# Side-chain swaps in an antibody Fv against Bacillus alkaline phosphatase

The target was alkaline phosphatase from Bacillus, possibly a single domain of it.

Target sequence: MANLIRKLRHPKEPQNLSFTATSDSISVKWDAVEGATSYNVYRGADKRLDKNVTDTSYVATGMNPDTKLTINVTAVNEAGESPMSEIVTQTEPASTGE

Starting Fv, numbered sequentially along each chain: VH: QVQLQESGPGLVKPSETLSLTCTVSGFSSISGAVHWVRQAPGKGLEWLGVINSEGDTIYNTPFTSRLTISVDTSKNQFSLKLSSVTAADTAVYYCARKDIVAGYHWGQGTLVTVSS VL: EIVLTQSPDFQSVTPKEKVTITCRASQSVSAYLHWYQQKPDQSPKLLIKHVSTLLSGIPSRFSGSGSGTDFTLTINSLEAEDAATYYCQQVYEYPYTFGQGTKLEIK

Predicted complex (target, then binder):
Amino acid sequence: MANLIRKLRHPKEPQNLSFTATSDSISVKWDAVEGATSYNVYRGADKRLDKNVTDTSYVATGMNPDTKLTINVTAVNEAGESPMSEIVTQTEPASTGE
Amino acid sequence: QVQLQESGPGLVKPSETLSLTCTVSGFSSISGAVHWVRQAPGKGLEWLGVINSEGDTIYNTPFTSRLTISVDTSKNQFSLKLSSVTAADTAVYYCARKDIVAGYHWGQGTLVTVSS
Amino acid sequence: EIVLTQSPDFQSVTPKEKVTITCRASQSVSAYLHWYQQKPDQSPKLLIKHVSTLLSGIPSRFSGSGSGTDFTLTINSLEAEDAATYYCQQVYEYPYTFGQGTKLEIK
């Protein structure tokens, strides 16, 4: 009964977004959302849909050093998509090693 | 690309049952819920109810005694029945589907006129 | 049931002007508020989901703002093609509800 009702409710936005970075990548994580079957990941300040993932993480590679990237994540179930949760990430500075 | 098409009779007599079908085509990695919405001529949008691919439904309160929404997942086909119709049920009826990637897709709508 | 009240019901607007449409909810809907555009004899088209997120292909002159009970749709520089009726919809709780609509016409 409760599980059936939850399948018809919109999901809540993901919580506890965090990131780690290298000089050319970022990795974002978030807490699993109850009832979510997947997550949409939106990339950039213009919030362009980049990927639908089933895990609670996302990796962007091939980035320039010291570069900001805005990431928005939504939870998805059959009833719909949650509002966005936003995190601003930044790659590490370039290595000083030649 | 997801497409929705409503179909059914354009004319229904008062006290009879209005019956509509929404056929969904296109690819989907996951079934989305289908919503039914109607719009009386010259009026606003009225949400009727929702059904998921497992047949779970929620109806708008005024319609709980007259409205039945059902699904045949083998045909990607959703049905709406509204019993005991009156002239107040004359409207364009839409089905709309949420897609996890593409957002909402609406059918073109079908006009149902309730008249003697 | 959550009632959405739009303002204004009708507005006649000169091209290139800024247009603001409001939607007030009878109780908080958090960020679960969508905006639709409907042109005559067409089905509704989703413009903005969850207050401020533009759908793909929607011109950037459209924007949305607000939270809780008070929401705004803005058309920054009106084009003739924007003449339509606009609806807000809450998807916070069932039954979902629409505002009564705001009709925009070109002067």

Nothing was measured experimentally; all structures and binding effects are computational predictions.

## Heavy-chain S53H/E54Q/I100Y and light-chain H50L

Heavy-chain S53H/E54Q/I100Y with light-chain H50L left predicted affinity about the same. The swaps removed a negative charge and rearranged ring-bearing side chains across three loops. Neither this variant nor the starting design could be placed reliably on the target, so there were no contacts to compare. The starting design remained the parent.

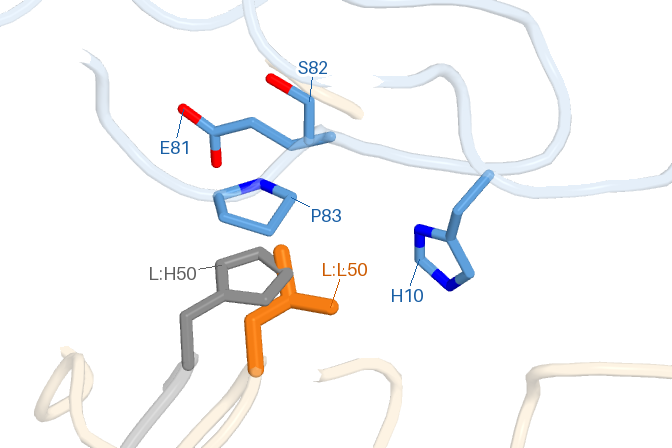
Light-chain H50L, with the old side chain in gray, the new one in orange, and target H10, E81, S82 and P83 in blue. Each close-up shows one of several predicted models, with close polar atoms joined by dashes; the discussion ignores those that don't recur across predictions.

## Heavy-chain S31N/S53L/K98T and light-chain Y32S

With heavy-chain S31N/S53L/K98T and light-chain Y32S, predicted affinity fell. CDR-H3 lost a positive charge and CDR-L1 an aromatic ring, but the binding geometry stayed uncertain, and no contact could account for the decline. The parent was kept.

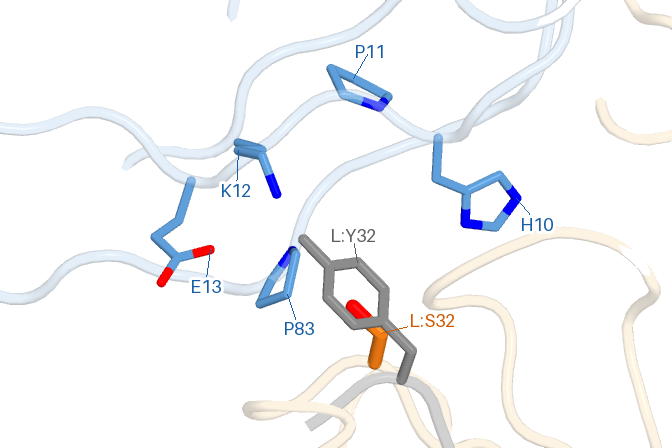
Light-chain Y32S with target H10, P11, K12, E13 and P83.

## Heavy-chain E54R/I58F and light-chain V91Q/Y92Q

The variant carrying heavy-chain E54R/I58F and light-chain V91Q/Y92Q was expected to be a weaker binder. It reversed a charge and added bulk in CDR-H2 while making CDR-L3 more polar. Without a dependable model of the complex, the cause remained unknown, and the swaps were dropped.

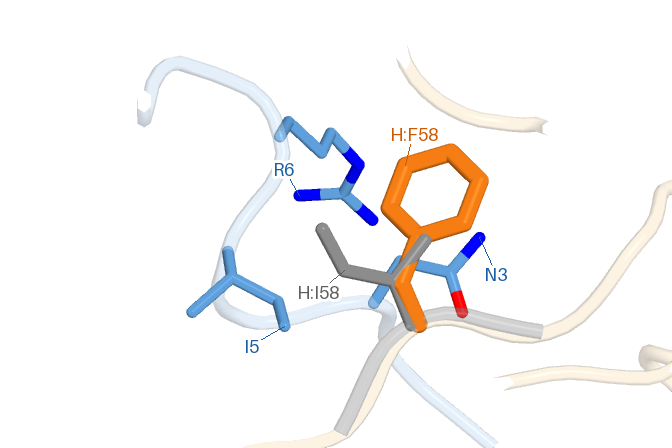
Heavy-chain I58F with target N3, I5 and R6, the old binder superimposed on the new pose.

## Heavy-chain K98F

The single swap heavy-chain K98F made predicted binding far stronger. The lysine-bearing parent had no well-defined placement, whereas the phenylalanine in CDR-H3 settled against target V76, G80 and E81.

Lysine is costly to withdraw from water, while a flat, nonpolar ring can cover both a valine and the exposed backbone of a glycine. That fit probably mattered more than any attraction between lysine and target E81. Removing the charge may not be sufficient, since the earlier variant with threonine here had fared poorly, albeit with other swaps. The K98F variant became the parent.

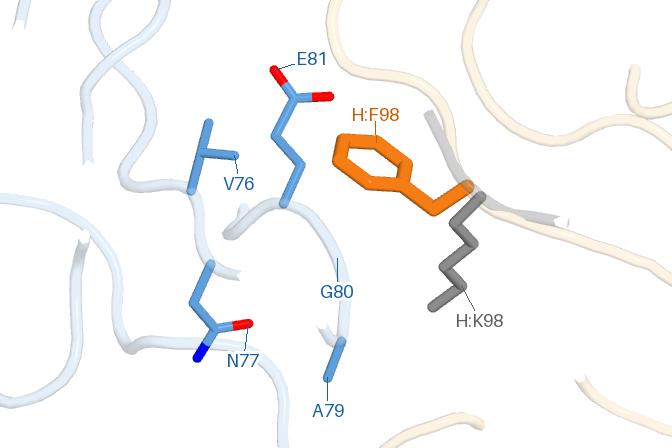
Heavy-chain K98F with target V76, N77, A79, G80 and E81.

## Heavy-chain G32K

Predicted affinity decreased with heavy-chain G32K. Glycine and lysine alike only grazed target E78, so the added charge in CDR-H1 yielded no salt bridge. Elsewhere, heavy-chain F98 lost its contact with target V76, and light-chain K49 lost its hydrogen bond to target Y42. Replacing a flexible glycine with a long side chain may have shifted how the Fv sat. The glycine stayed.

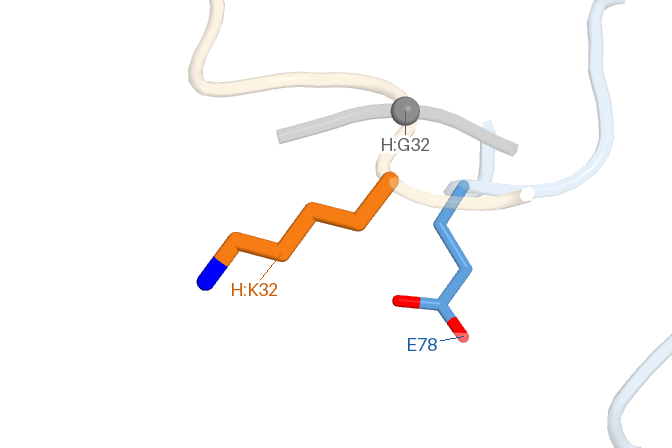
Heavy-chain G32K beside target E78.

## Heavy-chain S53T/F98Y/I100P and light-chain S30K

Heavy-chain S53T/F98Y/I100P with light-chain S30K left predicted binding essentially unchanged. In the heavy chain, T53 preserved the serine's hydrogen bonds to target E78, and P100 kept the isoleucine's backbone hydrogen bond to target N40 and contact with V76. Heavy-chain Y98 still lay against target G80 and E81, giving up V76 but gaining a hydrogen bond to E81.

Light-chain position 30 made no lasting contact before or after, while light-chain Y96 newly met target H10. Largely conserved interactions were consistent with the neutral result, and the parent was retained.

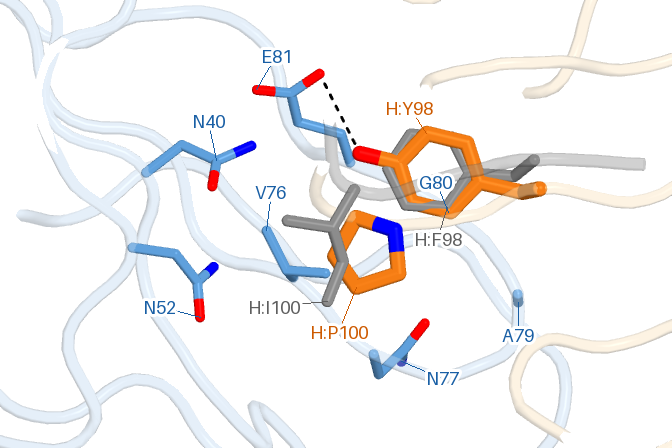
Heavy-chain F98Y/I100P with target residues including N40, V76, G80 and E81.

## Heavy-chain S31N/E54H/I100P and light-chain T53I

Predicted affinity rose with heavy-chain S31N/E54H/I100P and light-chain T53I. In CDR-L2, threonine had rested on target M84 alone, while isoleucine also reached K47. Both target side chains offer hydrocarbon surface that suits a nonpolar partner.

Heavy-chain E54H exchanged a glancing contact with target K7 for one with E78, removing a negative charge near that acidic residue, and heavy-chain N52 came to rest against E78. Heavy-chain N31 only brushed E78, as serine had. Heavy-chain P100 kept the contacts with target N40 and V76 and may have stiffened CDR-H3. No swap could be credited individually, and all four passed into the new parent.

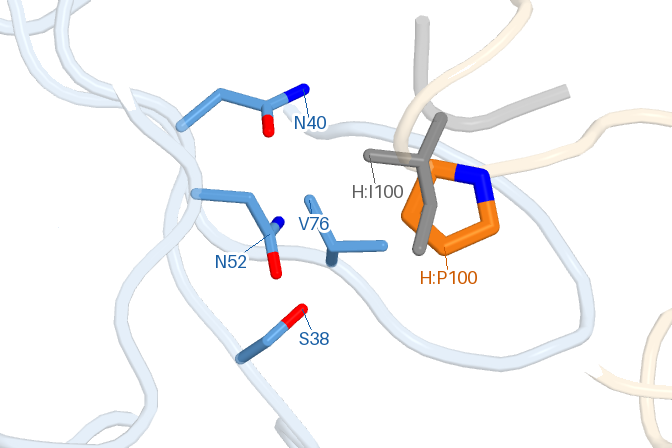
Heavy-chain I100P with target S38, N40, N52 and V76.

## Heavy-chain V101T

Heavy-chain V101T made little difference to predicted affinity. Valine at this CDR-H3 position had skimmed target L49, whereas threonine sat against target N52. The two side chains are similar in shape, and the new contact apparently brought no net benefit. The parent kept valine.

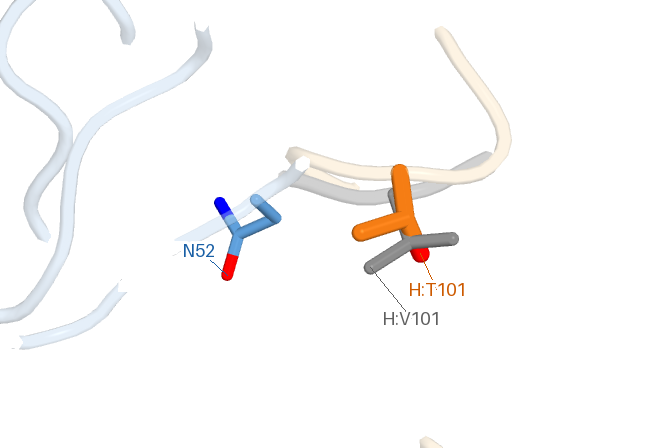
Heavy-chain V101T beside target N52.

## Heavy-chain N31S/F98P/P100I and light-chain Y94L

By the model, the variant with heavy-chain N31S/F98P/P100I and light-chain Y94L was less likely to bind. Heavy-chain P98 met target A79 and G80 but no longer covered V76 or E81. Heavy-chain I100 lacked the backbone hydrogen bond to target N40. Isoleucine had made that bond alongside F98, suggesting that proline at 98 distorted the loop.

Light-chain L94 touched target L8 and R9 but lost the tyrosine's hydrogen bond to the L8 backbone. Heavy-chain position 31 stayed marginal, and heavy-chain A33 replaced N52 in packing against target E78. New hydrogen bonds, from heavy-chain Y104 to target H10 and light-chain Y32 to target E13, evidently did not compensate. The variant was set aside.

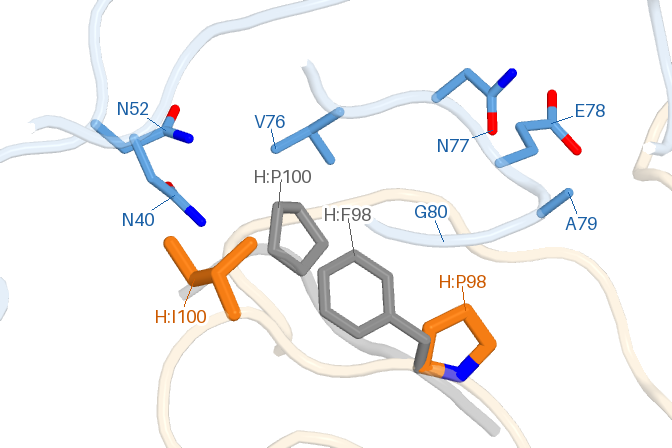
Heavy-chain F98P/P100I with target residues including N40, V76, A79 and G80.

## Heavy-chain I30T

Predicted binding was weaker after heavy-chain I30T. Neither side chain engaged the target consistently, yet heavy-chain N52 lost its contact with target E78. The isoleucine might help support CDR-H1 and the neighboring loop, although the contacts did not establish this. The parent was unchanged.

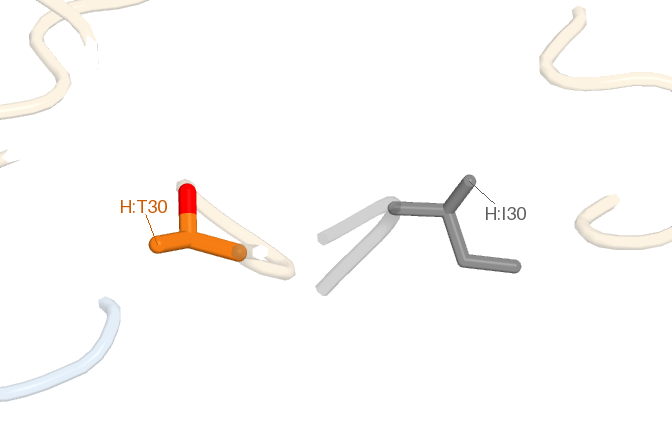
Heavy-chain I30T, the old binder superimposed on the new pose, with no target residue near enough to draw.

## Heavy-chain A33S/S53G/I58V/V101I

For heavy-chain A33S/S53G/I58V/V101I, predicted affinity decreased. Heavy-chain S33 preserved the backbone-to-backbone hydrogen bond with target E78, but G53 lost the bonds that serine had made to that glutamate. The shorter heavy-chain V58 kept target L8 and let go of I5, and heavy-chain V50 also parted from L8.

Heavy-chain I101 gained contact with target N52. The losses in CDR-H2, both polar and nonpolar, plausibly outweighed that gain, and none of the swaps was kept.

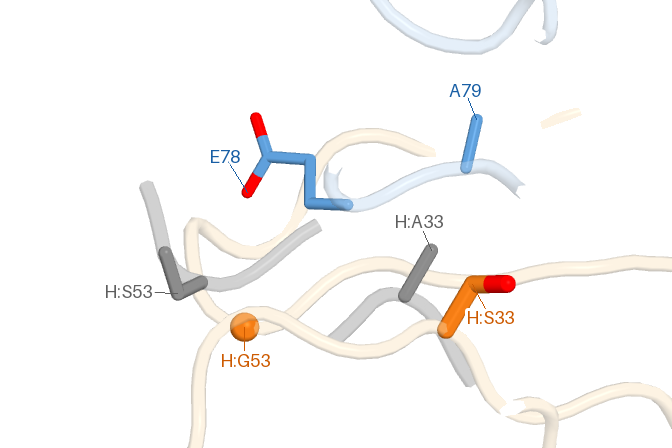
Heavy-chain A33S/S53G with target E78 and A79.

## Heavy-chain N31W/I58L and light-chain Y32K/I53Y

With heavy-chain N31W/I58L and light-chain Y32K/I53Y, predicted affinity fell sharply. Light-chain Y32 had lain against target H10 and P83 and hydrogen-bonded to the P11 backbone, linking two stretches of the target. Lysine retained only P83. Heavy-chain L58, branched differently from isoleucine, scarcely reached target I5 and L8, and heavy-chain W31 found no stable partner.

Light-chain Y53 kept target K47 and M84 and added a hydrogen bond to the K47 backbone, while light-chain H50 stopped packing against target E81. The lost tyrosine bridge and looser helix contact were plausible causes, though neither was isolated. The parent stood.

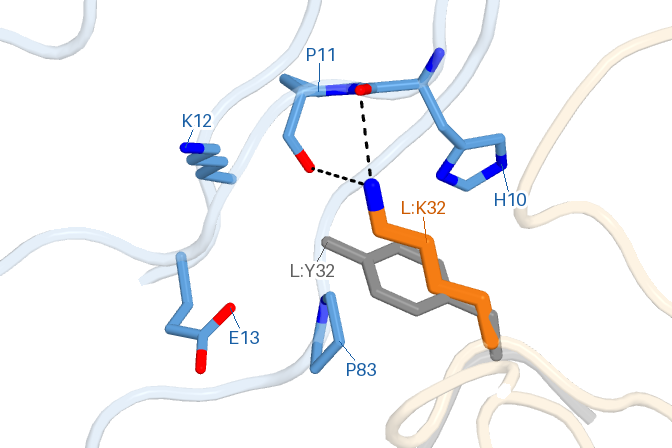
Light-chain Y32K with target H10, P11, K12, E13 and P83.

## Heavy-chain N31F/F98L and light-chain I53L/Y94L

The variant combining heavy-chain N31F/F98L with light-chain I53L/Y94L was expected to be a much weaker binder. Heavy-chain L98 held none of the phenylalanine's contacts with target V76, G80 and E81, suggesting that this site needed a ring's shape as well as hydrophobicity. Light-chain L94 again lost the hydrogen bond to the target L8 backbone, and heavy-chain V50 lost L8.

Heavy-chain F31 merely brushed target T37, while light-chain L53 added target Y42 to its contacts. The variant was discarded.

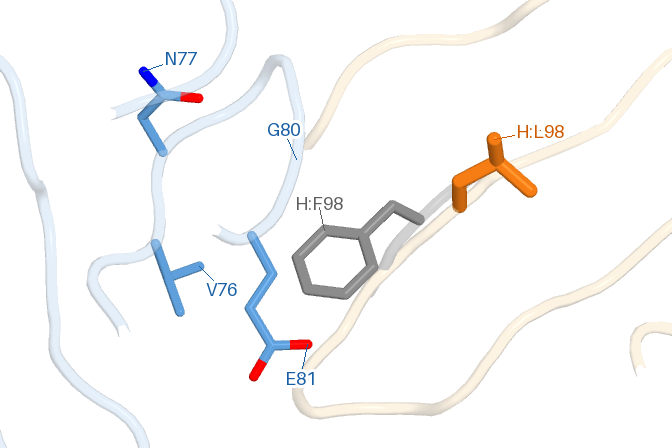
Heavy-chain F98L with target V76, N77, G80 and E81.

## Heavy-chain N31K/H54E/F98E/V101T

Heavy-chain N31K/H54E/F98E/V101T gave weaker predicted binding. Heavy-chain E98 hydrogen-bonded to target H10 and the E81 backbone, but it abandoned V76 and brought a negative charge close to that of E81. Heavy-chain N52 lost target E78, and light-chain K49 lost its bond to target Y42.

Heavy-chain E54 formed a salt bridge with target K7, and light-chain I53 and Y96 gained target Y42 and H10, respectively. Heavy-chain K31 and T101 made little or no contact. Repulsion and lost packing probably cost more than the additions returned, and the parent was kept.

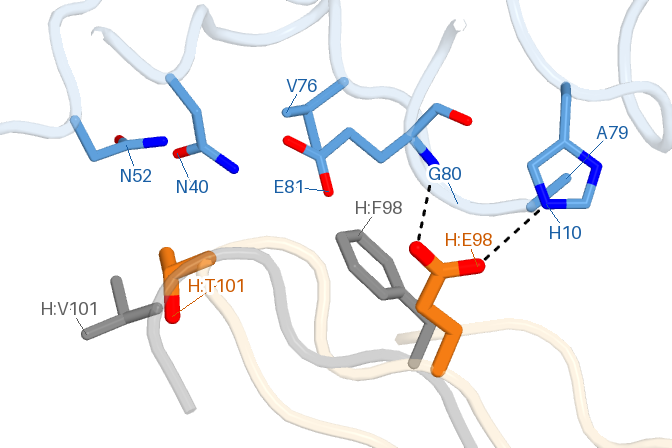
Heavy-chain F98E/V101T with target residues including H10, N52, V76, G80 and E81.

## Light-chain S30K

Light-chain S30K made the Fv less likely to bind, by the model. Neither residue at this CDR-L1 position had a persistent target partner, and light-chain Y96 actually gained a hydrogen bond to target H10. The contacts did not explain the result. Serine was retained.

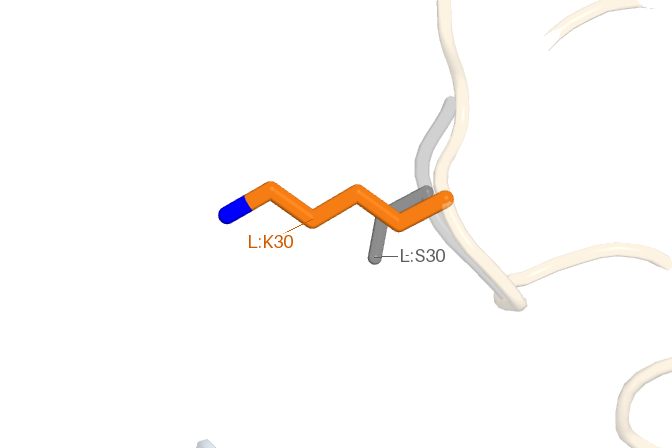
Light-chain S30K, with no target residue near enough to draw.

## Heavy-chain I30T/V101T and light-chain H50V/V91T

Predicted affinity increased with heavy-chain I30T/V101T and light-chain H50V/V91T. Light-chain H50 had lain along target E81, S82 and P83, hydrogen-bonding to the backbone of the first two; the smaller valine kept only P83. Light-chain T91 likewise had less contact with target H10 than valine had. However, light-chain Y32 and the backbone of Y92 gained hydrogen bonds to H10, and light-chain I53 reached target Y42. The swaps may have let these neighbors settle more favorably.

Heavy-chain T101 now rested against target L49 and N52. Heavy-chain T30 still had no stable partner, and heavy-chain N52 again lost target E78. Since I30T alone had been unfavorable and V101T neutral, the gain probably came from the light-chain swaps or from the combination. All four were carried forward.

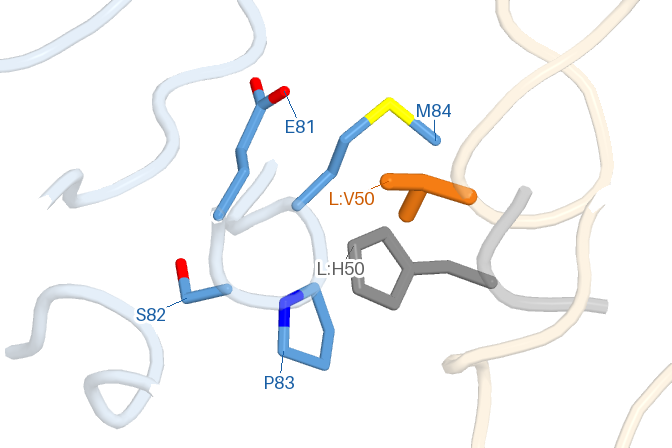
Light-chain H50V with target E81, S82, P83 and M84.

## The resulting design

This last variant was the best overall, with far stronger predicted binding than the start and a confidently modelled interface. It carried heavy-chain I30T/S31N/E54H/K98F/I100P/V101T and light-chain H50V/T53I/V91T.

Final Fv: VH: QVQLQESGPGLVKPSETLSLTCTVSGFSSTNGAVHWVRQAPGKGLEWLGVINSHGDTIYNTPFTSRLTISVDTSKNQFSLKLSSVTAADTAVYYCARFDPTAGYHWGQGTLVTVSS VL: EIVLTQSPDFQSVTPKEKVTITCRASQSVSAYLHWYQQKPDQSPKLLIKVVSILLSGIPSRFSGSGSGTDFTLTINSLEAEDAATYYCQQTYEYPYTFGQGTKLEIK

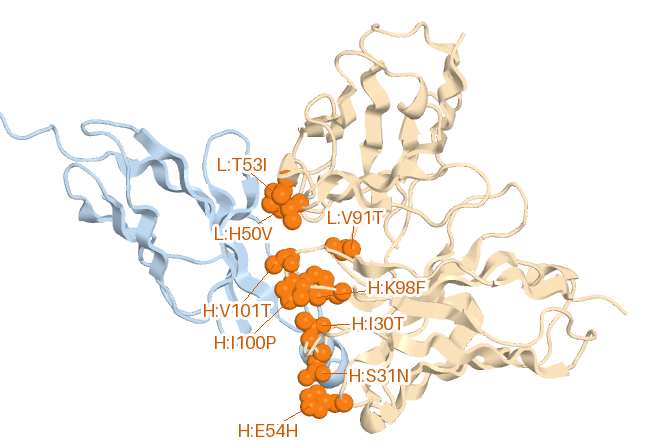
The final complex, with the target in pale blue, the binder in pale orange, and side chains that differ from the start as orange spheres.

## What this target wants from a binder

The predictions most clearly favor an aromatic ring at heavy-chain 98, against target V76, G80 and E81. Phenylalanine gave the only gain traced to a single swap, and tyrosine appeared tolerated. Nearby, proline or isoleucine at heavy-chain 100 can cover V76 while the backbone bonds to target N40.

Evidence for other contact sites comes from combined swaps and the modelled interface. In the heavy chain, it favors a small hydroxyl side chain at 53 for target E78, and isoleucine at 58 for the helix face of target L4, I5 and L8. In the light chain, it favors tyrosines at 32 and 94, which both pack and hydrogen-bond, a nonpolar residue at 53 against target M84, and framework K49 paired with target Y42 and E81.

The predictions disfavor charged or non-aromatic residues at heavy-chain 98, and lysine at heavy-chain 32 or light-chain 30. They also argue against trading well-fitted packing for extra polar contacts, since several variants gained hydrogen bonds or a salt bridge and still lost predicted affinity.